# A nanobody against the helix and loop surface of thioredoxin

A methionine on one helix of the target, thioredoxin, sits at the centre of this site, surrounded by side chains from the nanobody binder's framework, CDR1 and CDR3. All structures and outcomes described here are computed predictions, with no experimental measurement behind them.

Target sequence: MKIKILGTGCPNCKVLEKNTKDAVEELKIKAEIEKVTDITKIMEYGIMSIPALVIDEKVVSYGKVLSSNEIKKLLK

Starting nanobody: EVQLVESGGGLVQAGGSLRLFCAASGFTISDYLTAWLRQAPGKRREWVALIYSSGNIEYADSVKDRFTISRDNAKNTVSLQMNSLKPEDTAIYFCARLDSSGTILWGQGTQVTVSS

Backbone model:
Amino acid sequence: MKIKILGTGCPNCKVLEKNTKDAVEELKIKAEIEKVTDITKIMEYGIMSIPALVIDEKVVSYGKVLSSNEIKKLLK
Amino acid sequence: EVQLVESGGGLVQAGGSLRLFCAASGFTISDYLTAWLRQAPGKRREWVALIYSSGNIEYADSVKDRFTISRDNAKNTVSLQMNSLKPEDTAIYFCARLDSSGTILWGQGTQVTVSS
Repeated sequence: MKIKILGTGCPNCKVLEKNTKDAVEELKIKAEIEKVTDITKIMEYGIMSIPALVIDEKVVSYGKVLSSNEIKKLLK
Repeated sequence: EVQLVESGGGLVQAGGSLRLFCAASGFTISDYLTAWLRQAPGKRREWVALIYSSGNIEYADSVKDRFTISRDNAKNTVSLQMNSLKPEDTAIYFCARLDSSGTILWGQGTQVTVSS
């Protein structure tokens, strides 16, 4: 499972990253978490705002800071 | 009302040229990063060129030396001059603006078809 966090390092981007790491750790799942900060690569996802969460190349959220619990529901 | 509108797309033979335009309404285009991206049928969207508010320019390797991005502040437009077109350049071309809040504004796209 590959998880990407799309964002330029804004405060909301950092919170989403932390909540994602917490969710992965709490579920004890095998996942790679990558931060994508290159704007050219972020825009290739066709999203309307950052931060965004991508799971196995599918955009599952954008423009929101999902809680750890919300992310756990998306990971199962 | 804030929007981007692309124009200038069409059918052209391989080796030919087209110029695309991206017109901004409701904001000053030179205050923002503007990018051109494209999406071919069945493929994911790919970055083509961008121009920063500073005027700095970057190109994807696949279009470098064939495409030129430029900005006309008086007309509030960004354009993409496409030369030496190949069938693999066939796609819907989108312009996009990124603001400081992290919002990305997209145009509706303009079709470019390059025939052999």

Numbering is sequential along each chain and follows no antibody scheme. The central methionine, target Met43, meets binder Ala35, Leu37, Ile104 and Trp106. On the same helix, target Glu44 forms a salt bridge with binder Arg44, while CDR3 makes backbone hydrogen bonds to the target loop carrying Met48 and Ile50. Each trial mutates the reference, meaning the best design so far, and is compared with it.

## CDR3 along the target loop

Trial 1, G102P, yields a binder predicted to grip the target far less firmly than the reference. In CDR3, Gly102 shares a backbone hydrogen bond with target Ile50, and with proline the binder has no reliable placement. Proline lacks an amide hydrogen and restricts the backbone, either of which could disrupt this pairing.

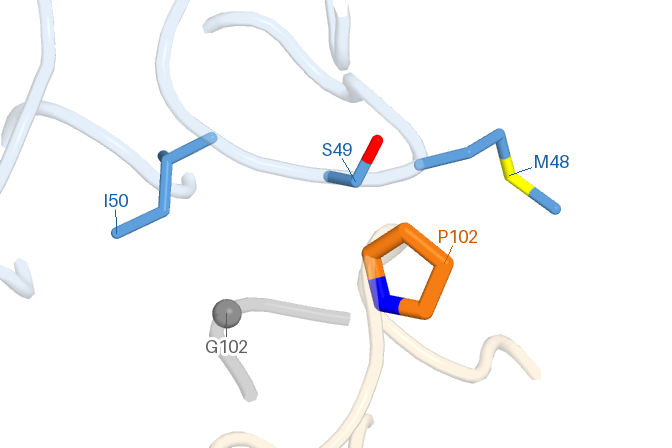
G102P overlaid on the reference pose, with the old residue in gray, the new in orange, and target Met48, Ser49 and Ile50 in blue. Here and below, any dashes link polar atoms that lie close in one sampled model; the discussion ignores those that don't recur across predictions.

In trial 2, I104L reduces predicted binding. Like isoleucine, leucine at this CDR3 position rests against target Met43, Ile47 and Met48 and keeps the backbone bond to Met48, although framework Arg45 loses contact with target Glu44. Since the two side chains are isomers, the result suggests that shape matters here as well as hydrophobicity.

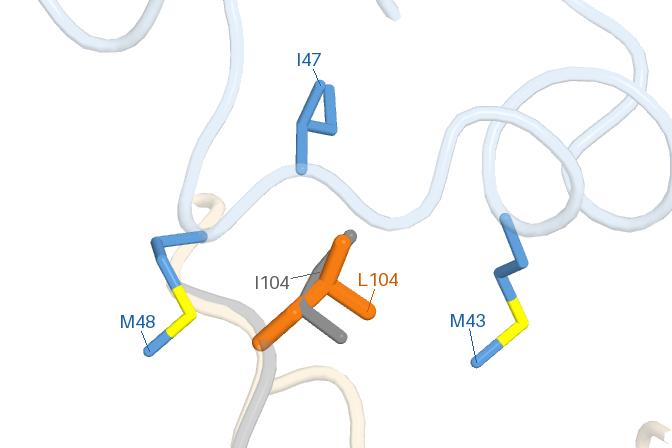
I104L beside target Met43, Ile47 and Met48.

Trial 3 combines G102D and I104E, and the variant's modelled grip is much looser than before. Both original residues pair with the target loop's backbone, whereas the variant cannot be placed with confidence. Burying carboxylates against a nonpolar surface is probably costly, but the two effects cannot be separated.

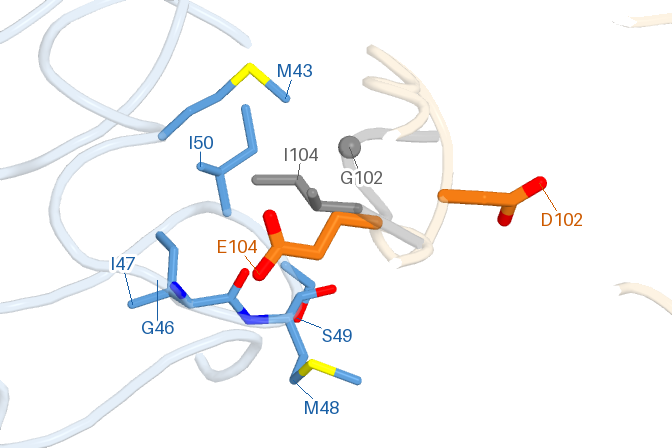
G102D and I104E overlaid on the reference pose, with target Met43 and the loop from Gly46 to Ile50.

Trial 4, T103Y, gives a binder expected to hold the target about as firmly as the reference. Binder Thr103 only grazes target Met48 and Ser49, while tyrosine settles against Met48. The added contact brings no evident benefit, so threonine stays.

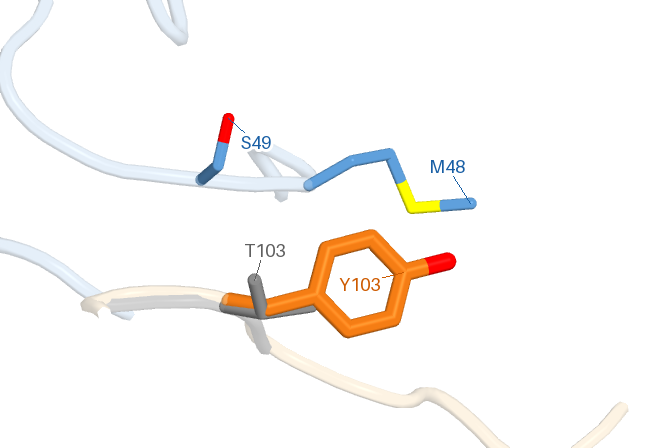
T103Y beside target Met48 and Ser49.

## The CDRs around target Ile39 and Thr40

In trial 5, L50N leaves predicted binding essentially unchanged. Leu50 in CDR2 brushes target Thr40, and asparagine makes similarly faint contact with Ile39 and Thr40. Neither engages the helix closely, which may be why the change in polarity matters little. The mutation is not kept.

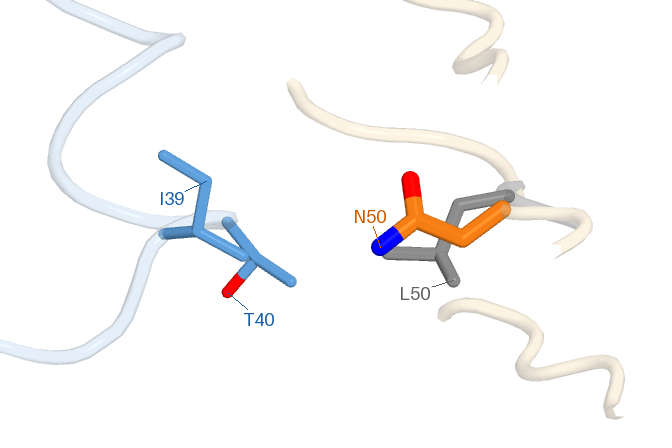
L50N near target Ile39 and Thr40.

Trial 6 pairs L33V with L98R, and the computed grip is far looser than before. In the reference, Leu98 of CDR3 lies against target Ile39, and Leu33 of CDR1 lightly touches Ile39 and Met43. The variant has no dependable binding orientation. A charge facing this hydrophobic patch is a plausible cause, though the shorter valine may contribute.

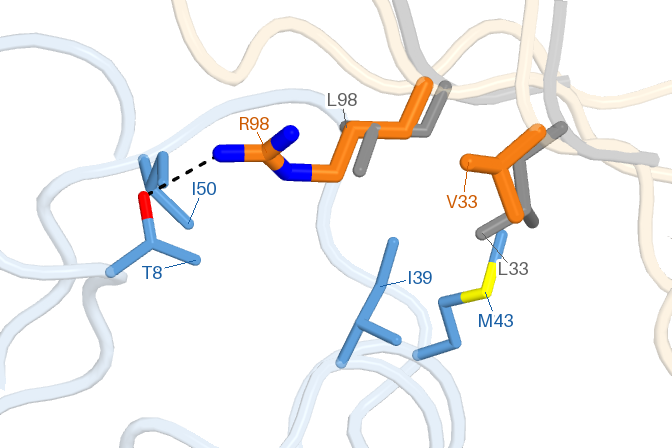
L33V and L98R with target Thr8, Ile39, Met43 and Ile50.

Trial 7, L33S with L98G, yields a binder predicted to grip far less firmly than the reference. Both leucines facing target Ile39 are gone, and again no convincing complex emerges. Lost nonpolar surface, a more flexible CDR3 or both could be responsible.

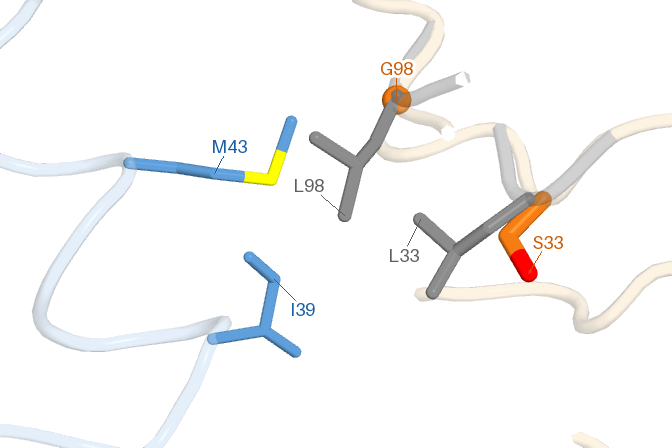
L33S and L98G overlaid on the reference pose, near target Ile39 and Met43.

## The backbone pairing at target Ile50

In trial 8, G102A reduces predicted binding. Alanine preserves glycine's backbone hydrogen bond to target Ile50 and adds packing against that residue, so the contacts do not explain the loss. CDR3 may need a backbone conformation that glycine adopts more easily.

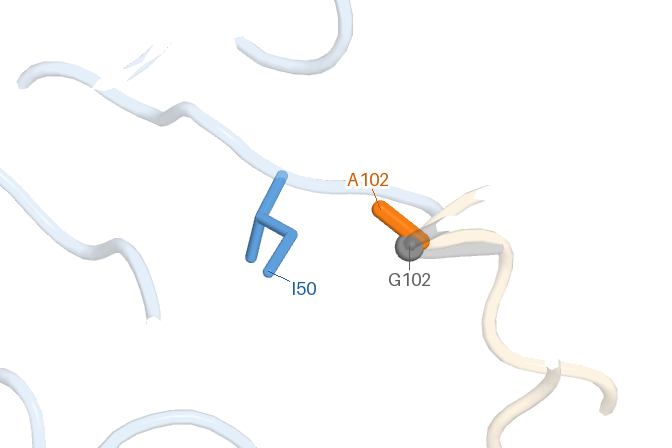
G102A beside target Ile50.

In trial 9, the G102I variant's modelled grip is looser than the reference's. The backbone bond to target Ile50 survives, but the larger side chain gains no steady packing. This also fits a conformational preference for glycine, and the starting design remains the reference.

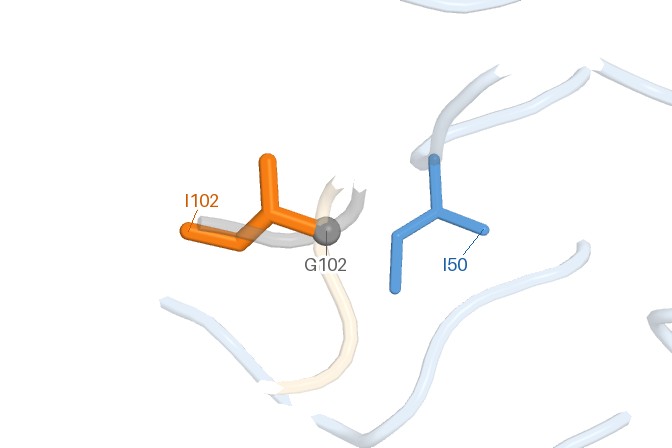
G102I beside target Ile50.

## CDR2 at the helix and CDR3 at the loop

Trial 10, L50M, yields a binder predicted to grip more firmly than the reference. Where leucine only skims target Thr40, methionine fits against both Ile39 and Thr40. Its longer, flexible, nonpolar side chain seems to span a gap that leucine and asparagine leave open. L50M is carried forward.

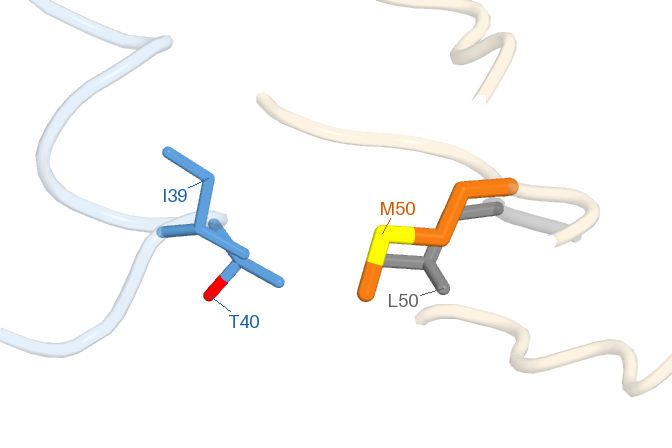
L50M with target Ile39 and Thr40.

In trial 11, Y52R and T103R together boost predicted binding. In CDR2, Tyr52 has no stable target contact, and its replacement just reaches Ile39. In CDR3, Arg103 lies against target Ser49, where threonine only grazes Met48 and Ser49. Arginine's reach may help, but neither mutation can be credited alone. Both join the reference.

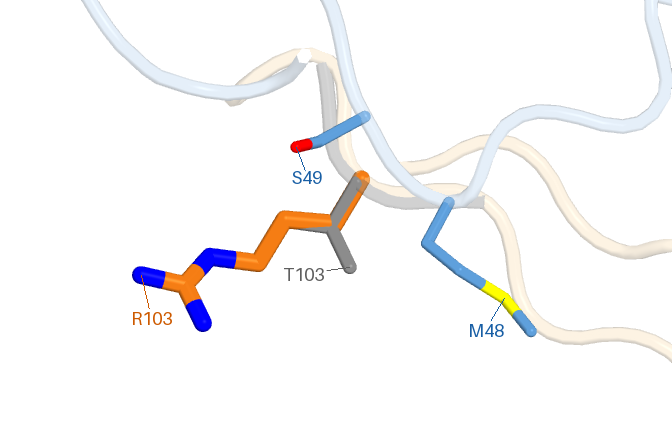
T103R beside target Met48 and Ser49.

Trial 12 combines G102D with the reversion R103T, and the expected grip is looser than before. Binder Asp102 keeps the backbone bond to target Ile50 and adds packing there, while Thr103 trades arginine's close contact with Ser49 for glancing ones with Met48 and Ser49. Losing either the glycine or the arginine could account for the decline.

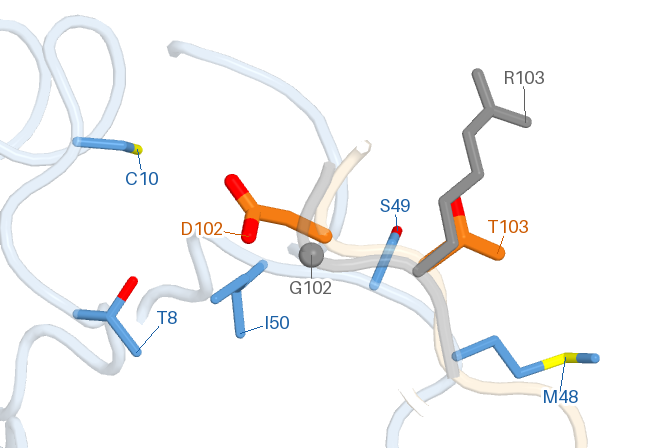
G102D and R103T with target Thr8, Cys10, Met48, Ser49 and Ile50.

Trial 13, M50T with R103W, gives a binder computed to hold far less firmly than the reference. Binder Thr50 loses methionine's contact with target Ile39 and scarcely reaches Thr40. Trp103 still lies against target Ser49, and framework Arg45 gains contact with target Gly46. The lost CDR2 packing is the likelier cause given trial 10, although tryptophan may carry its own cost.

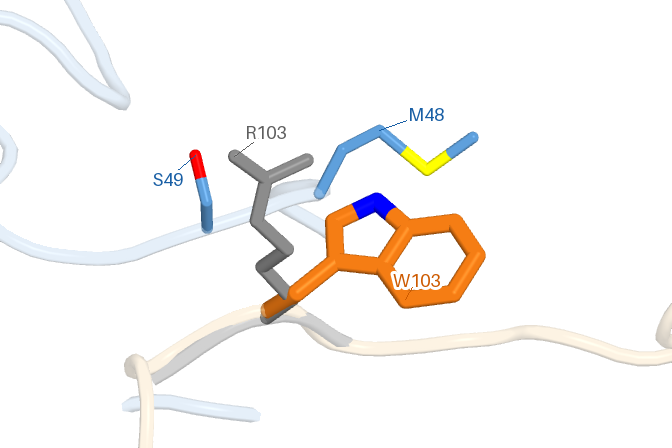
R103W beside target Met48 and Ser49.

In trial 14, G102W with R103N reduces predicted binding. Binder Trp102 reaches target Thr8, Ile39 and Ile50, but the backbone bond to Ile50 disappears. Asn103 gives up arginine's packing and only brushes target Met48 and Ser49. The new aromatic contacts apparently fail to offset these losses.

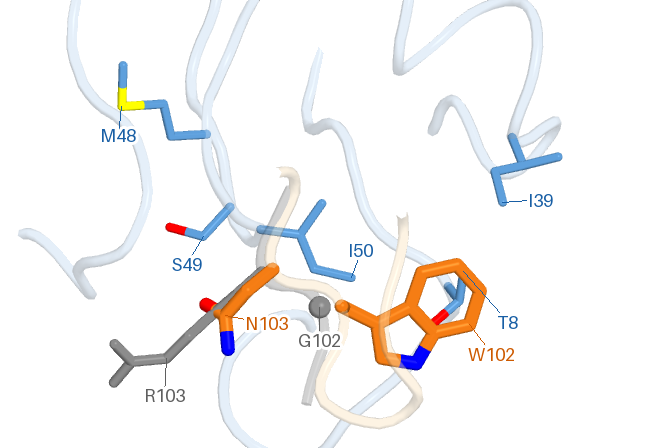
G102W and R103N with target Thr8, Ile39, Met48, Ser49 and Ile50.

In trial 15, the I104S variant's modelled grip is far looser than before. Binder Ile104 nestles among target Met43, Ile47 and Met48, and with serine the position of the binder becomes uncertain. A small polar side chain probably leaves this hydrophobic cluster unfilled, which may also unsettle the backbone bond to Met48.

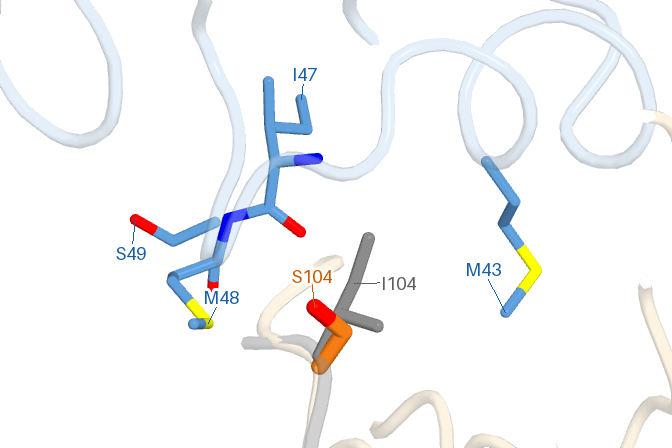
I104S overlaid on the reference pose, with target Met43, Ile47, Met48 and Ser49.

## CDR1 and the base of CDR3

Trial 16, I29S, yields a binder predicted to grip less firmly than the reference. Neither residue at this CDR1 position makes lasting contact with the target. Elsewhere, binder Leu33 gains packing against target Ile39 and Met43, and Gly102 gains a backbone hydrogen bond to target Ser49. These gains do not explain the decline, and Ile29 may instead support CDR1 from within the nanobody.

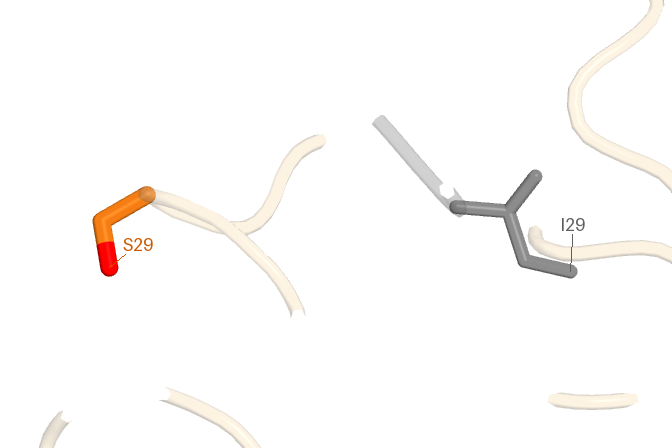
I29S with the reference overlaid on the variant's pose, and no target residue close enough to draw.

In trial 17, L98W boosts predicted binding. Leucine at this CDR3 position rests on target Ile39 alone, while tryptophan also covers Thr8, Ile42, Met43 and Ile50. Its broad ring appears to fill a mostly nonpolar space between helix and loops, consistent with the losses in the double mutants carrying arginine or glycine here. L98W is kept.

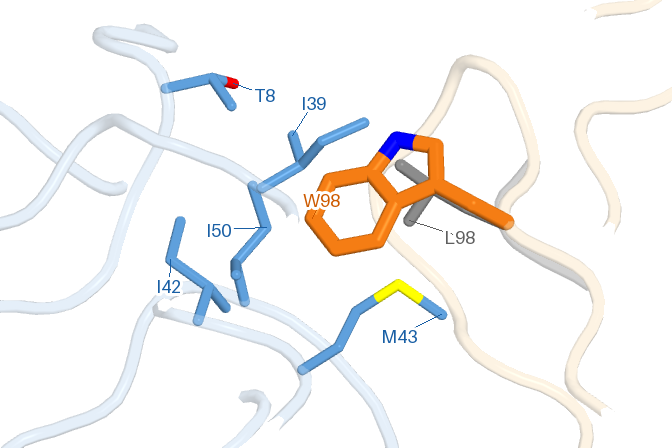
L98W with target Thr8, Ile39, Ile42, Met43 and Ile50.

## The interface as a whole

The best design comes from trial 17 and carries L50M, Y52R, L98W and T103R: EVQLVESGGGLVQAGGSLRLFCAASGFTISDYLTAWLRQAPGKRREWVAMIRSSGNIEYADSVKDRFTISRDNAKNTVSLQMNSLKPEDTAIYFCARWDSSGRILWGQGTQVTVSS

It is predicted to bind far better than the starting nanobody, and its interface is modelled with confidence. The framework sequence is unchanged, but binder Arg44 now forms its salt bridge with target Glu57 instead of Glu44, and Trp106 also contacts target Met48.

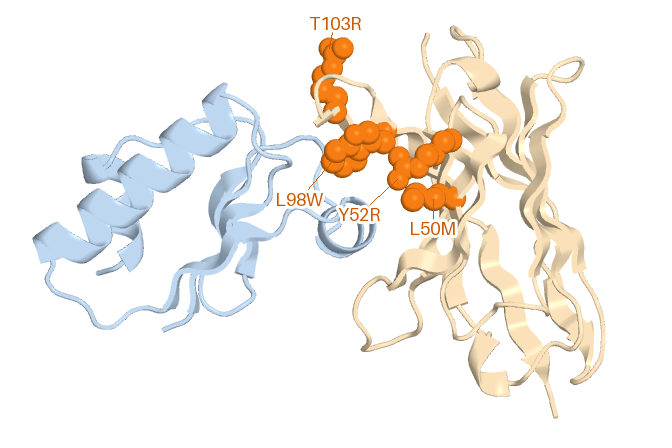
The final complex, with the target in pale blue, the binder in pale orange and the mutated side chains as orange spheres.

The predictions favor a binder that surrounds target Met43 and Ile39 with well-fitted hydrophobic side chains while pairing its backbone with target Met48 and Ile50. On the binder, that means a large aromatic at 98, the reach of methionine at 50, the shape of isoleucine at 104 and glycine at 102. Arginines at 52 and 103 are supported only as a pair. Binder Ala35, Leu37, Arg44, Arg45, Trp47 and Trp106 supply the rest of the interface, mostly around target Met43 and Glu44, and their alternatives are untested.

The same predictions argue against charged or small polar residues at binder positions 98 and 104, and against replacing Gly102, especially with proline. They also favor keeping Ile29, even though it lies away from the target. Added contact alone is an unreliable guide on this surface, where bulk seems most useful when it reaches the target helix and leaves the CDR3 backbone pairing intact.